User: The target is the nucleoid-associated protein YbaB from Mycobacterium, and the binder is an 81-residue minibinder. All structures and outcomes here are computed; none is measured.
Target sequence: MSSVHPEVQKAMDFADQVSERLMASLDEMRTYTAERLSEDREIAVKVDMNGELVDLWLKPGVLDRKSAAAIAKEISRLVAAANEDAAAAVARLYQETTADEPAADVDEAS
Starting binder sequence: SKRLPPKLIVLDPDGRARIYPANPVEEIEDEEEAEEYRELAAEFREEAEELAEENDEEPALVIGEDKKGNKVLLLEPVKDN
The first mutant is Asn81His, at the binder's C-terminal end. How does it fare?

Model: It ranks about level with the starting design, which remains the incumbent. Neither Asn81 nor His81 holds a steady contact with the target. The binder's Leu73 gains a contact with the target's Leu63, but that doesn't shift the ranking.

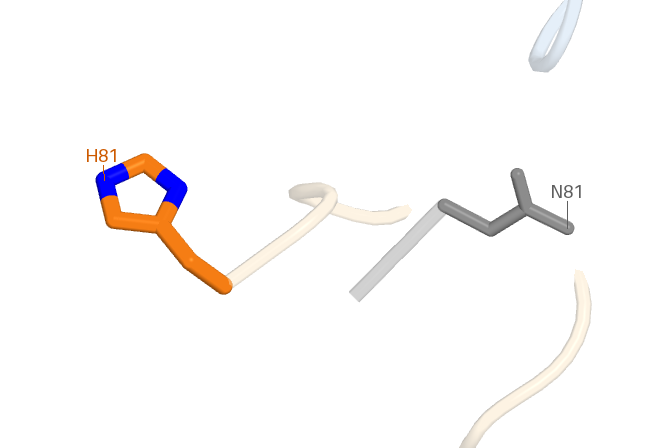
Close-up of Asn81His, with the old side chain in gray and the new one in orange; no target residue is near enough to be drawn. These views use one predicted model apiece and draw its polar contacts as dashes; the text follows the consensus of the predictions, so the two can differ.

User: Next, Pro5Val in a loop near the N-terminus is paired with Glu43Gln in helix 1. What changes?

Model: Predicted affinity is essentially unchanged, so the incumbent stays. Pro5 rests against the target's Glu52, and Val5 keeps only a trace of that contact. Residue 43 is clear of the target in either form. Contact with Glu52 through Pro5 therefore seems to matter little, though a paired test can hide small opposing effects.

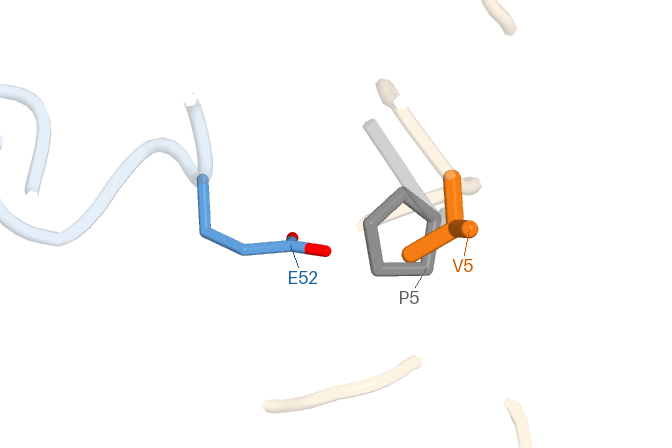
Close-up of Pro5Val beside the target's Glu52.

User: Pro59Glu, in the loop before strand 3, now comes with Val62Glu within that strand. What does the score say?

Model: This mutant is inferior by the score and is dropped. Pro59 lies against the target's Ala72 and Ser76; Glu59 hydrogen-bonds to Ser76 but loses Ala72. A charged side chain probably suits nonpolar Ala72 less well than proline does. Residue 62 has no steady target contact before or after, yet its share of the result can't be separated.

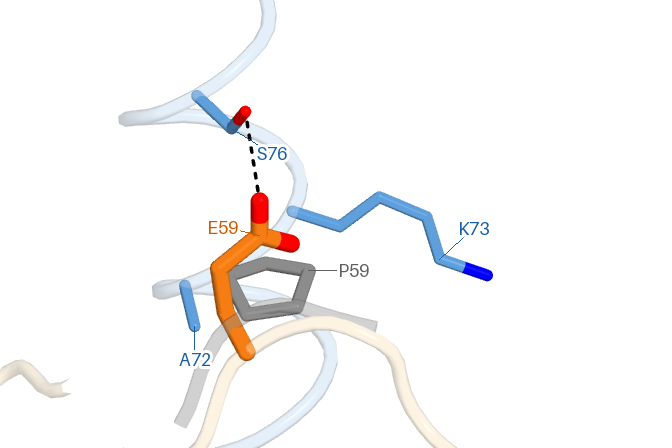
Close-up of Pro59Glu near the target's Ala72, Lys73 and Ser76.

User: What about Gly15Asn alone, at the edge of strand 2?

Model: It ranks lower than the incumbent. Gly15 pairs backbone to backbone with the target's Leu58. Asn15 instead uses its side chain to hydrogen-bond to Leu58's backbone, and it touches Pro60. Meanwhile Asp14 and Ala17 lose their backbone hydrogen bonds to Trp57 and Leu56, and Leu11 loses Leu58. The likely reason is that one new side-chain bond doesn't repay the lost strand pairing.

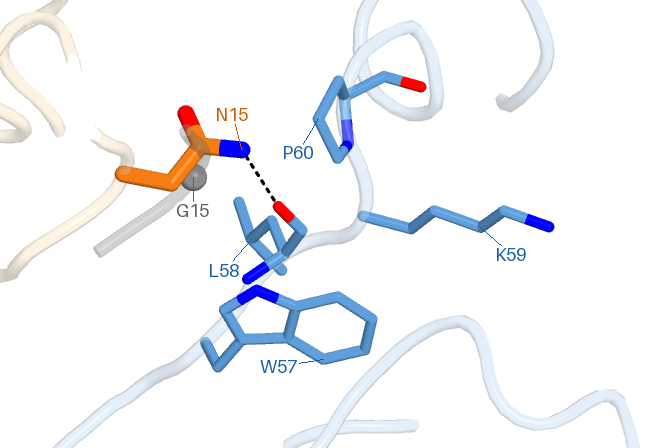
Close-up of Gly15Asn near the target's Trp57, Leu58, Lys59 and Pro60.

User: Leu4Lys in the N-terminal loop is then joined to Leu75Glu in strand 4. How do two charged replacements do?

Model: The calculation strongly disfavors them, and the incumbent stands. Leu4 lightly touches the target's Gly51 and Glu52, and Leu75 lightly touches Leu53 and Ile75. In the mutant, neither new residue can be placed with confidence. Swapping two nonpolar side chains for charged ones near Leu53 and Ile75 is a plausible cause, but the pair doesn't show which one does the damage.

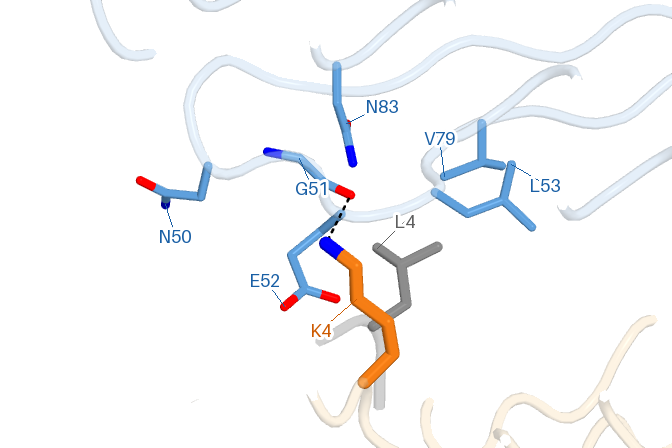
Close-up of Leu4Lys with the target's Asn50, Gly51, Glu52, Leu53, Val79 and Asn83.

User: Lys7Leu, in strand 1, is tried by itself. Where does it land?

Model: It is favored by the calculation and becomes the new incumbent. Lys7 only grazes the target's Glu52 and Leu53, whereas Leu7 makes a firm contact with Leu53. Nonpolar against nonpolar is the probable gain. Nearby contacts also shift: Ile63 picks up Leu63, while Ile19 gives up Val54.

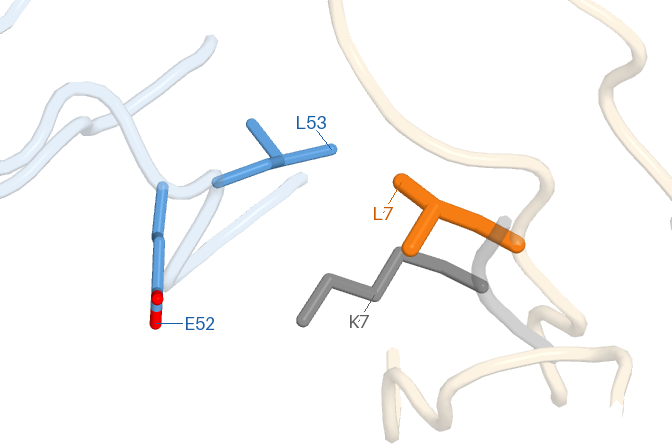
Close-up of Lys7Leu beside the target's Glu52 and Leu53.

User: With Leu7 carried forward, Glu58Leu in the loop before strand 3 is combined with Ala60Gly at the strand itself. What happens?

Model: Predicted affinity decreases, and both replacements are dropped. Glu58 forms a salt bridge with the target's Lys73; Leu58 can't, and contacts Ala69 instead. Ala60's faint touch on Ala72 also disappears with glycine. Losing the charge pair may explain the drop, but Ala60Gly could contribute too.

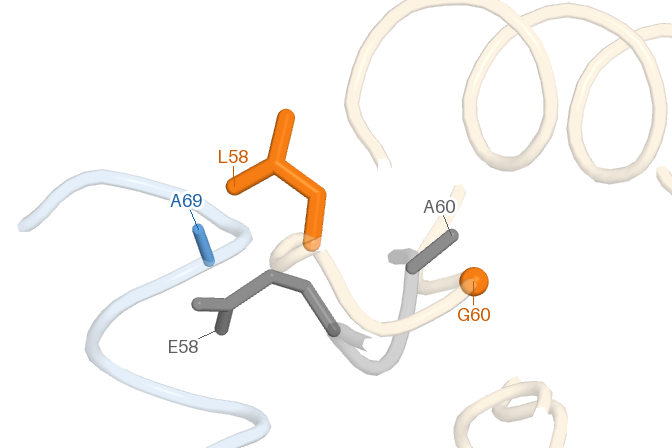
Close-up of Glu58Leu and Ala60Gly near the target's Ala69.

User: And Asp14Leu, in the loop leading into strand 2?

Model: It scores about the same as the incumbent, which is kept. The hydrogen bond from residue 14 to the target's Trp57 comes from the binder's backbone, and it survives the replacement. That probably explains why exchanging a charged side chain for a nonpolar one makes so little difference.

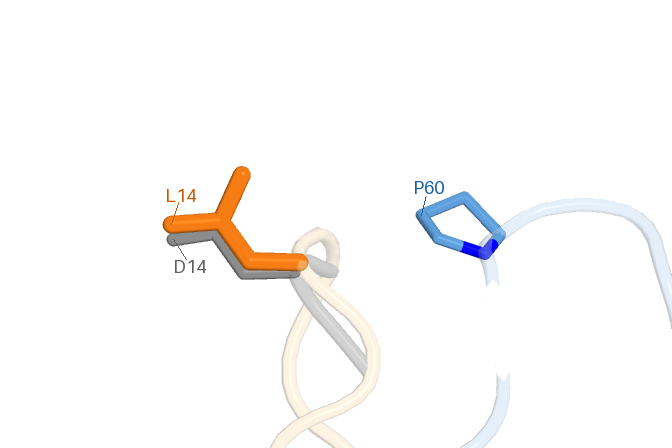
Close-up of Asp14Leu near the target's Pro60.

User: Leu61Ile swaps one nonpolar residue for another of the same size in strand 3. Is that neutral?

Model: No, it is inferior by the score. Leu61 sits against the target's Ala68 and Ile71; Ile61 keeps Ile71, loses Ala68 and reaches Ala72. Leu75 also lets go of Ala72. Since size and polarity barely change, the side chain's different branching is the likeliest reason.

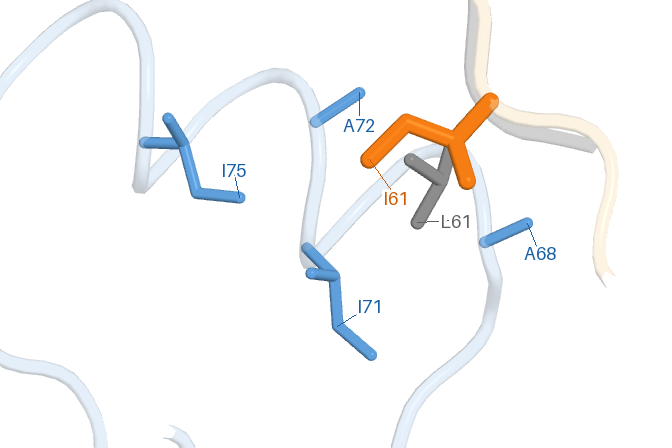
Close-up of Leu61Ile among the target's Ala68, Ile71, Ala72 and Ile75.

User: Leu7Ile comes with Glu58Asp, two conservative replacements. How does this mutant rank?

Model: Lower than the incumbent. Ile7 still touches the target's Leu53, and Asp58 still forms the salt bridge with Lys73. The visible losses lie elsewhere: Lys2 leaves Asn50, Leu4 leaves Val79 and Leu73 leaves Leu63. The direct contacts don't explain the result, and the pair can't be untangled.

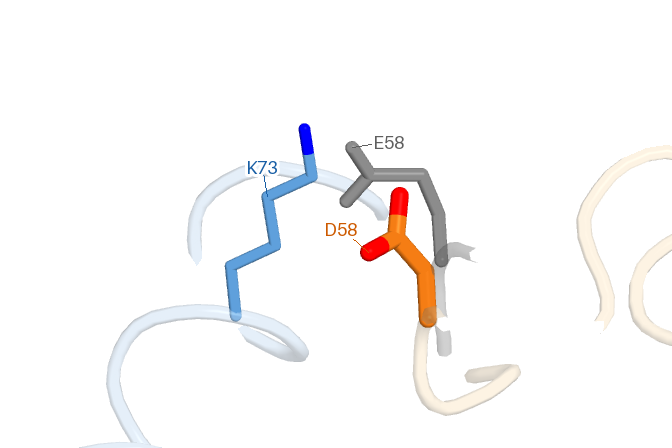
Close-up of Glu58Asp beside the target's Lys73.

User: Now Leu7Ala in strand 1 with Leu73Phe in strand 4, one side chain smaller and one larger?

Model: The mutant ranks far lower, so both leucines remain. Leu7 rests on the target's Leu53 and Leu73 on Leu63, but neither replacement has a confident placement. Alanine offers less nonpolar surface and phenylalanine needs more room, so either might be responsible.

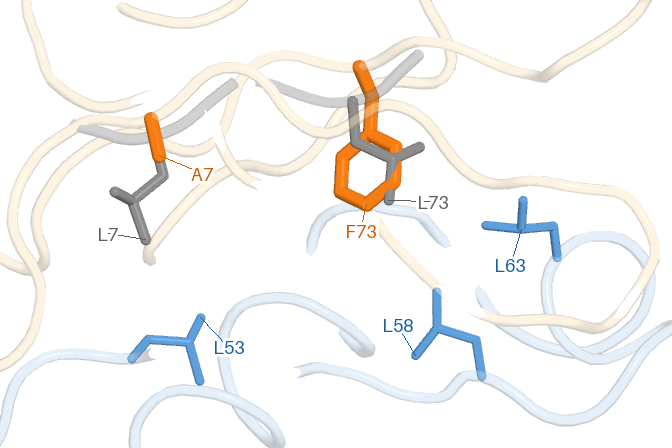
Close-up of Leu7Ala and Leu73Phe near the target's Leu53, Leu58 and Leu63.

User: Leu11Phe in strand 1 is paired with Pro59Leu in the loop. What is the verdict?

Model: Roughly a tie, and the incumbent is retained. Phe11 holds the target's Leu58 and adds Leu56. Leu59 exchanges Ala72 and Lys73 for Ser76. Against that, the backbone hydrogen bonds from Asp14 to Trp57 and from Gly15 to Leu58 are lost. Gains and losses may be offsetting each other.

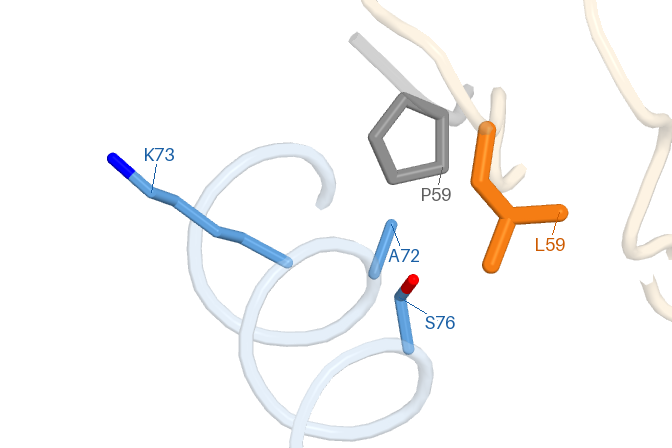
Close-up of Pro59Leu near the target's Ala72, Lys73 and Ser76.

User: Pro59Tyr is tested with Ile28Glu, which lies in a loop. Does tyrosine change the picture?

Model: Hardly; predicted affinity stays about where it was, and neither replacement is adopted. Tyr59 touches the target's Ser76 rather than Ala72 and Lys73. Glu58 trades its salt bridge with Lys73 for a hydrogen bond to Ser76. Residue 28 has no steady target contact in either form. One polar link replacing another may account for the near balance.

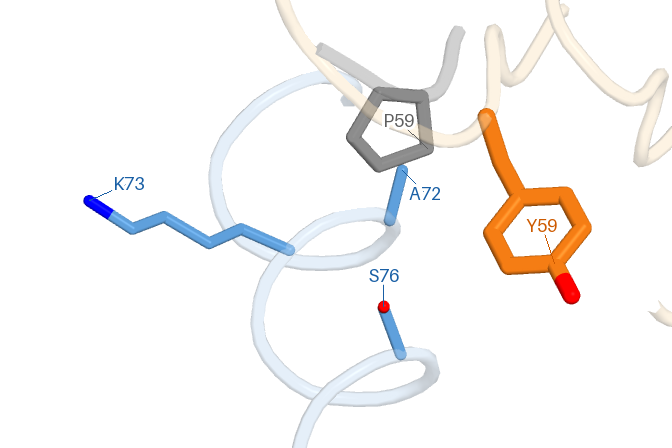
Close-up of Pro59Tyr near the target's Ala72, Lys73 and Ser76.

User: Lys71Arg and Leu75Tyr both fall in strand 4. What do they do together?

Model: Together they are superior by the score, and both join Leu7 in the new incumbent. Lys71 already touches the target's Leu63; Arg71 keeps that and adds a salt bridge with Asp64. Leu75 contacts Ala72, while Tyr75 hydrogen-bonds to Ser76. The added polar links plausibly help, but the credit can't be divided between the two.

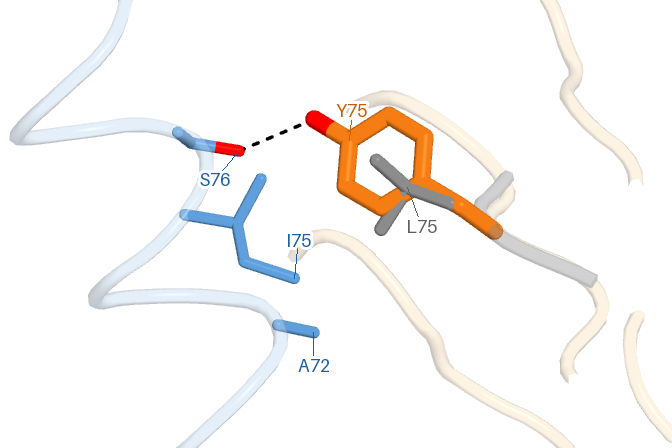
Close-up of Leu75Tyr near the target's Ala72, Ile75 and Ser76.

User: Leu4Phe near the N-terminus is next, with Ala17Ile in strand 2. How do these bulkier side chains score?

Model: They are heavily disfavored by the calculation. Leu4 touches the target's Leu53 and Val79, while Ala17 both pairs with Leu56 through its backbone and rests on it. Neither new residue is confidently placed. Extra bulk is a reasonable suspect, at one site or both.

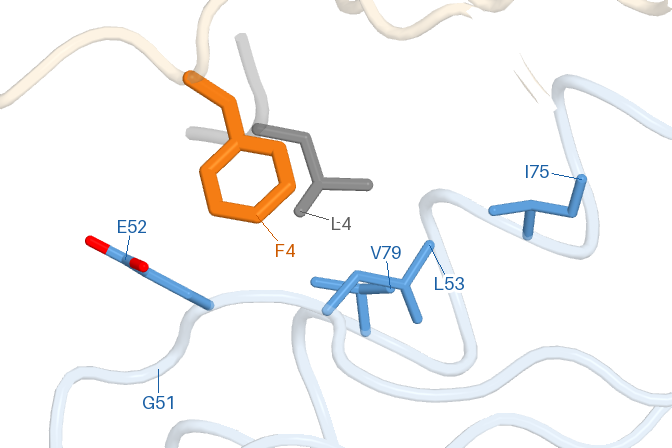
Close-up of Leu4Phe near the target's Gly51, Glu52, Leu53, Ile75 and Val79.

User: Gly15Trp revisits the edge of strand 2 with a large aromatic. What is the result?

Model: Predicted affinity falls sharply. Trp15 touches the target's Pro60, but the backbone pairing with Leu58 is gone, as is Asp14's backbone hydrogen bond to Trp57. Leu4 also loses Leu53 and Val79. As with asparagine here, a new side-chain contact appears not to make up for disrupted pairing.

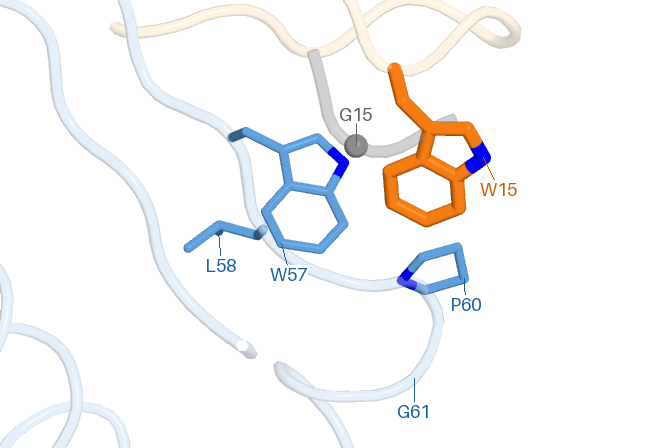
Close-up of Gly15Trp near the target's Trp57, Leu58, Pro60 and Gly61.

User: Ile19Ala trims a side chain in strand 2. How much does it matter?

Model: A great deal: the mutant ranks far below the incumbent. Ile19 rests against the target's Leu53 and Asp55, while Ala19 only skims Leu53. With a single replacement, the inference is fairly direct: the lost nonpolar surface matters.

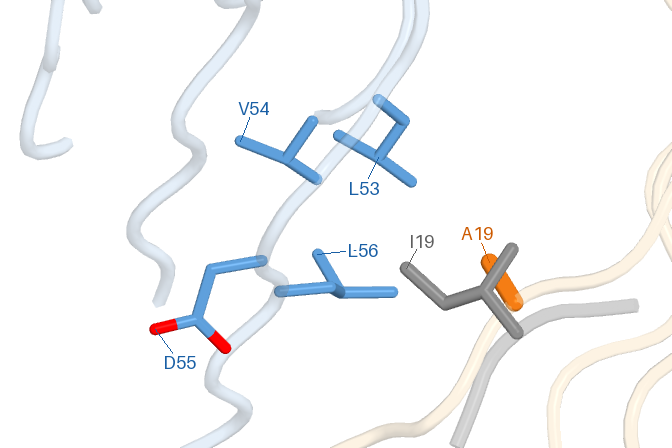
Close-up of Ile19Ala near the target's Leu53, Val54, Asp55 and Leu56.

User: Asp56Pro and Pro77Gly both sit in loops. What does this pair do?

Model: The pair ranks higher than the incumbent and is carried forward. Neither position has a steady target contact before or after. Elsewhere, Ile19 gains Val54, Pro59 gains Ser76 and Leu61 gains Ala72, while Leu4 loses Leu53 and Val79 and Tyr75 loses its hydrogen bond to Ser76. The contacts don't clearly explain the gain, or say which replacement brings it.

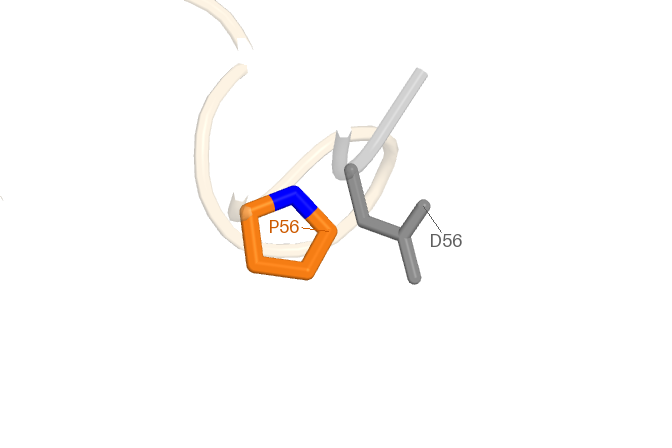
Close-up of Asp56Pro; no target residue is near enough to be drawn.

User: Which design is the overall best?

Model: This last mutant is, carrying Lys7Leu, Asp56Pro, Lys71Arg, Leu75Tyr and Pro77Gly. It ranks far higher than the start, and its interface is modelled with confidence.
Final binder sequence: SKRLPPLLIVLDPDGRARIYPANPVEEIEDEEEAEEYRELAAEFREEAEELAEENPEEPALVIGEDKKGNRVLLYEGVKDN

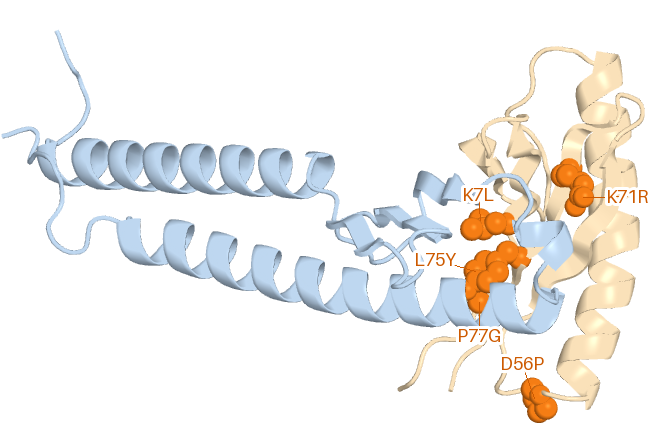
The whole final complex, with the target in pale blue, the binder in pale orange and the side chains that differ from the start as orange spheres.

User: What, then, does this target want from a binder?

Model: The predictions favor a strand laid along the target's Leu56 to Leu58, with nonpolar side chains around it. Gly15 is best left as glycine: asparagine and tryptophan each rank lower alone, and both disturb the backbone pairing. Residue 14 contributes through its backbone, so its side chain is freer.

Ile19 needs its bulk against Leu53 and its neighbors. Position 7 favors leucine over lysine; isoleucine and alanine also fare worse there, though only in pairs. Leu61 is preferred to isoleucine against the target's helical Ala68, Ile71 and Ala72.

At the edges, the predictions favor matching charge: Arg71 near Asp64, and probably Glu58 near Lys73, although aspartate keeps that salt bridge in a mutant that still ranks lower. Tyr75 belongs to a favored pair, and its hydrogen bond to Ser76 is absent from the final model. Position 59 appears to tolerate proline, leucine or tyrosine, with glutamate doubtful.

What to avoid is charge at positions 4 and 75, and probably extra bulk at 4, 17 and 73, though those warnings all come from paired replacements. Finally, positions that never touch the target can still matter, as 56 and 77 suggest, for reasons the contacts leave open.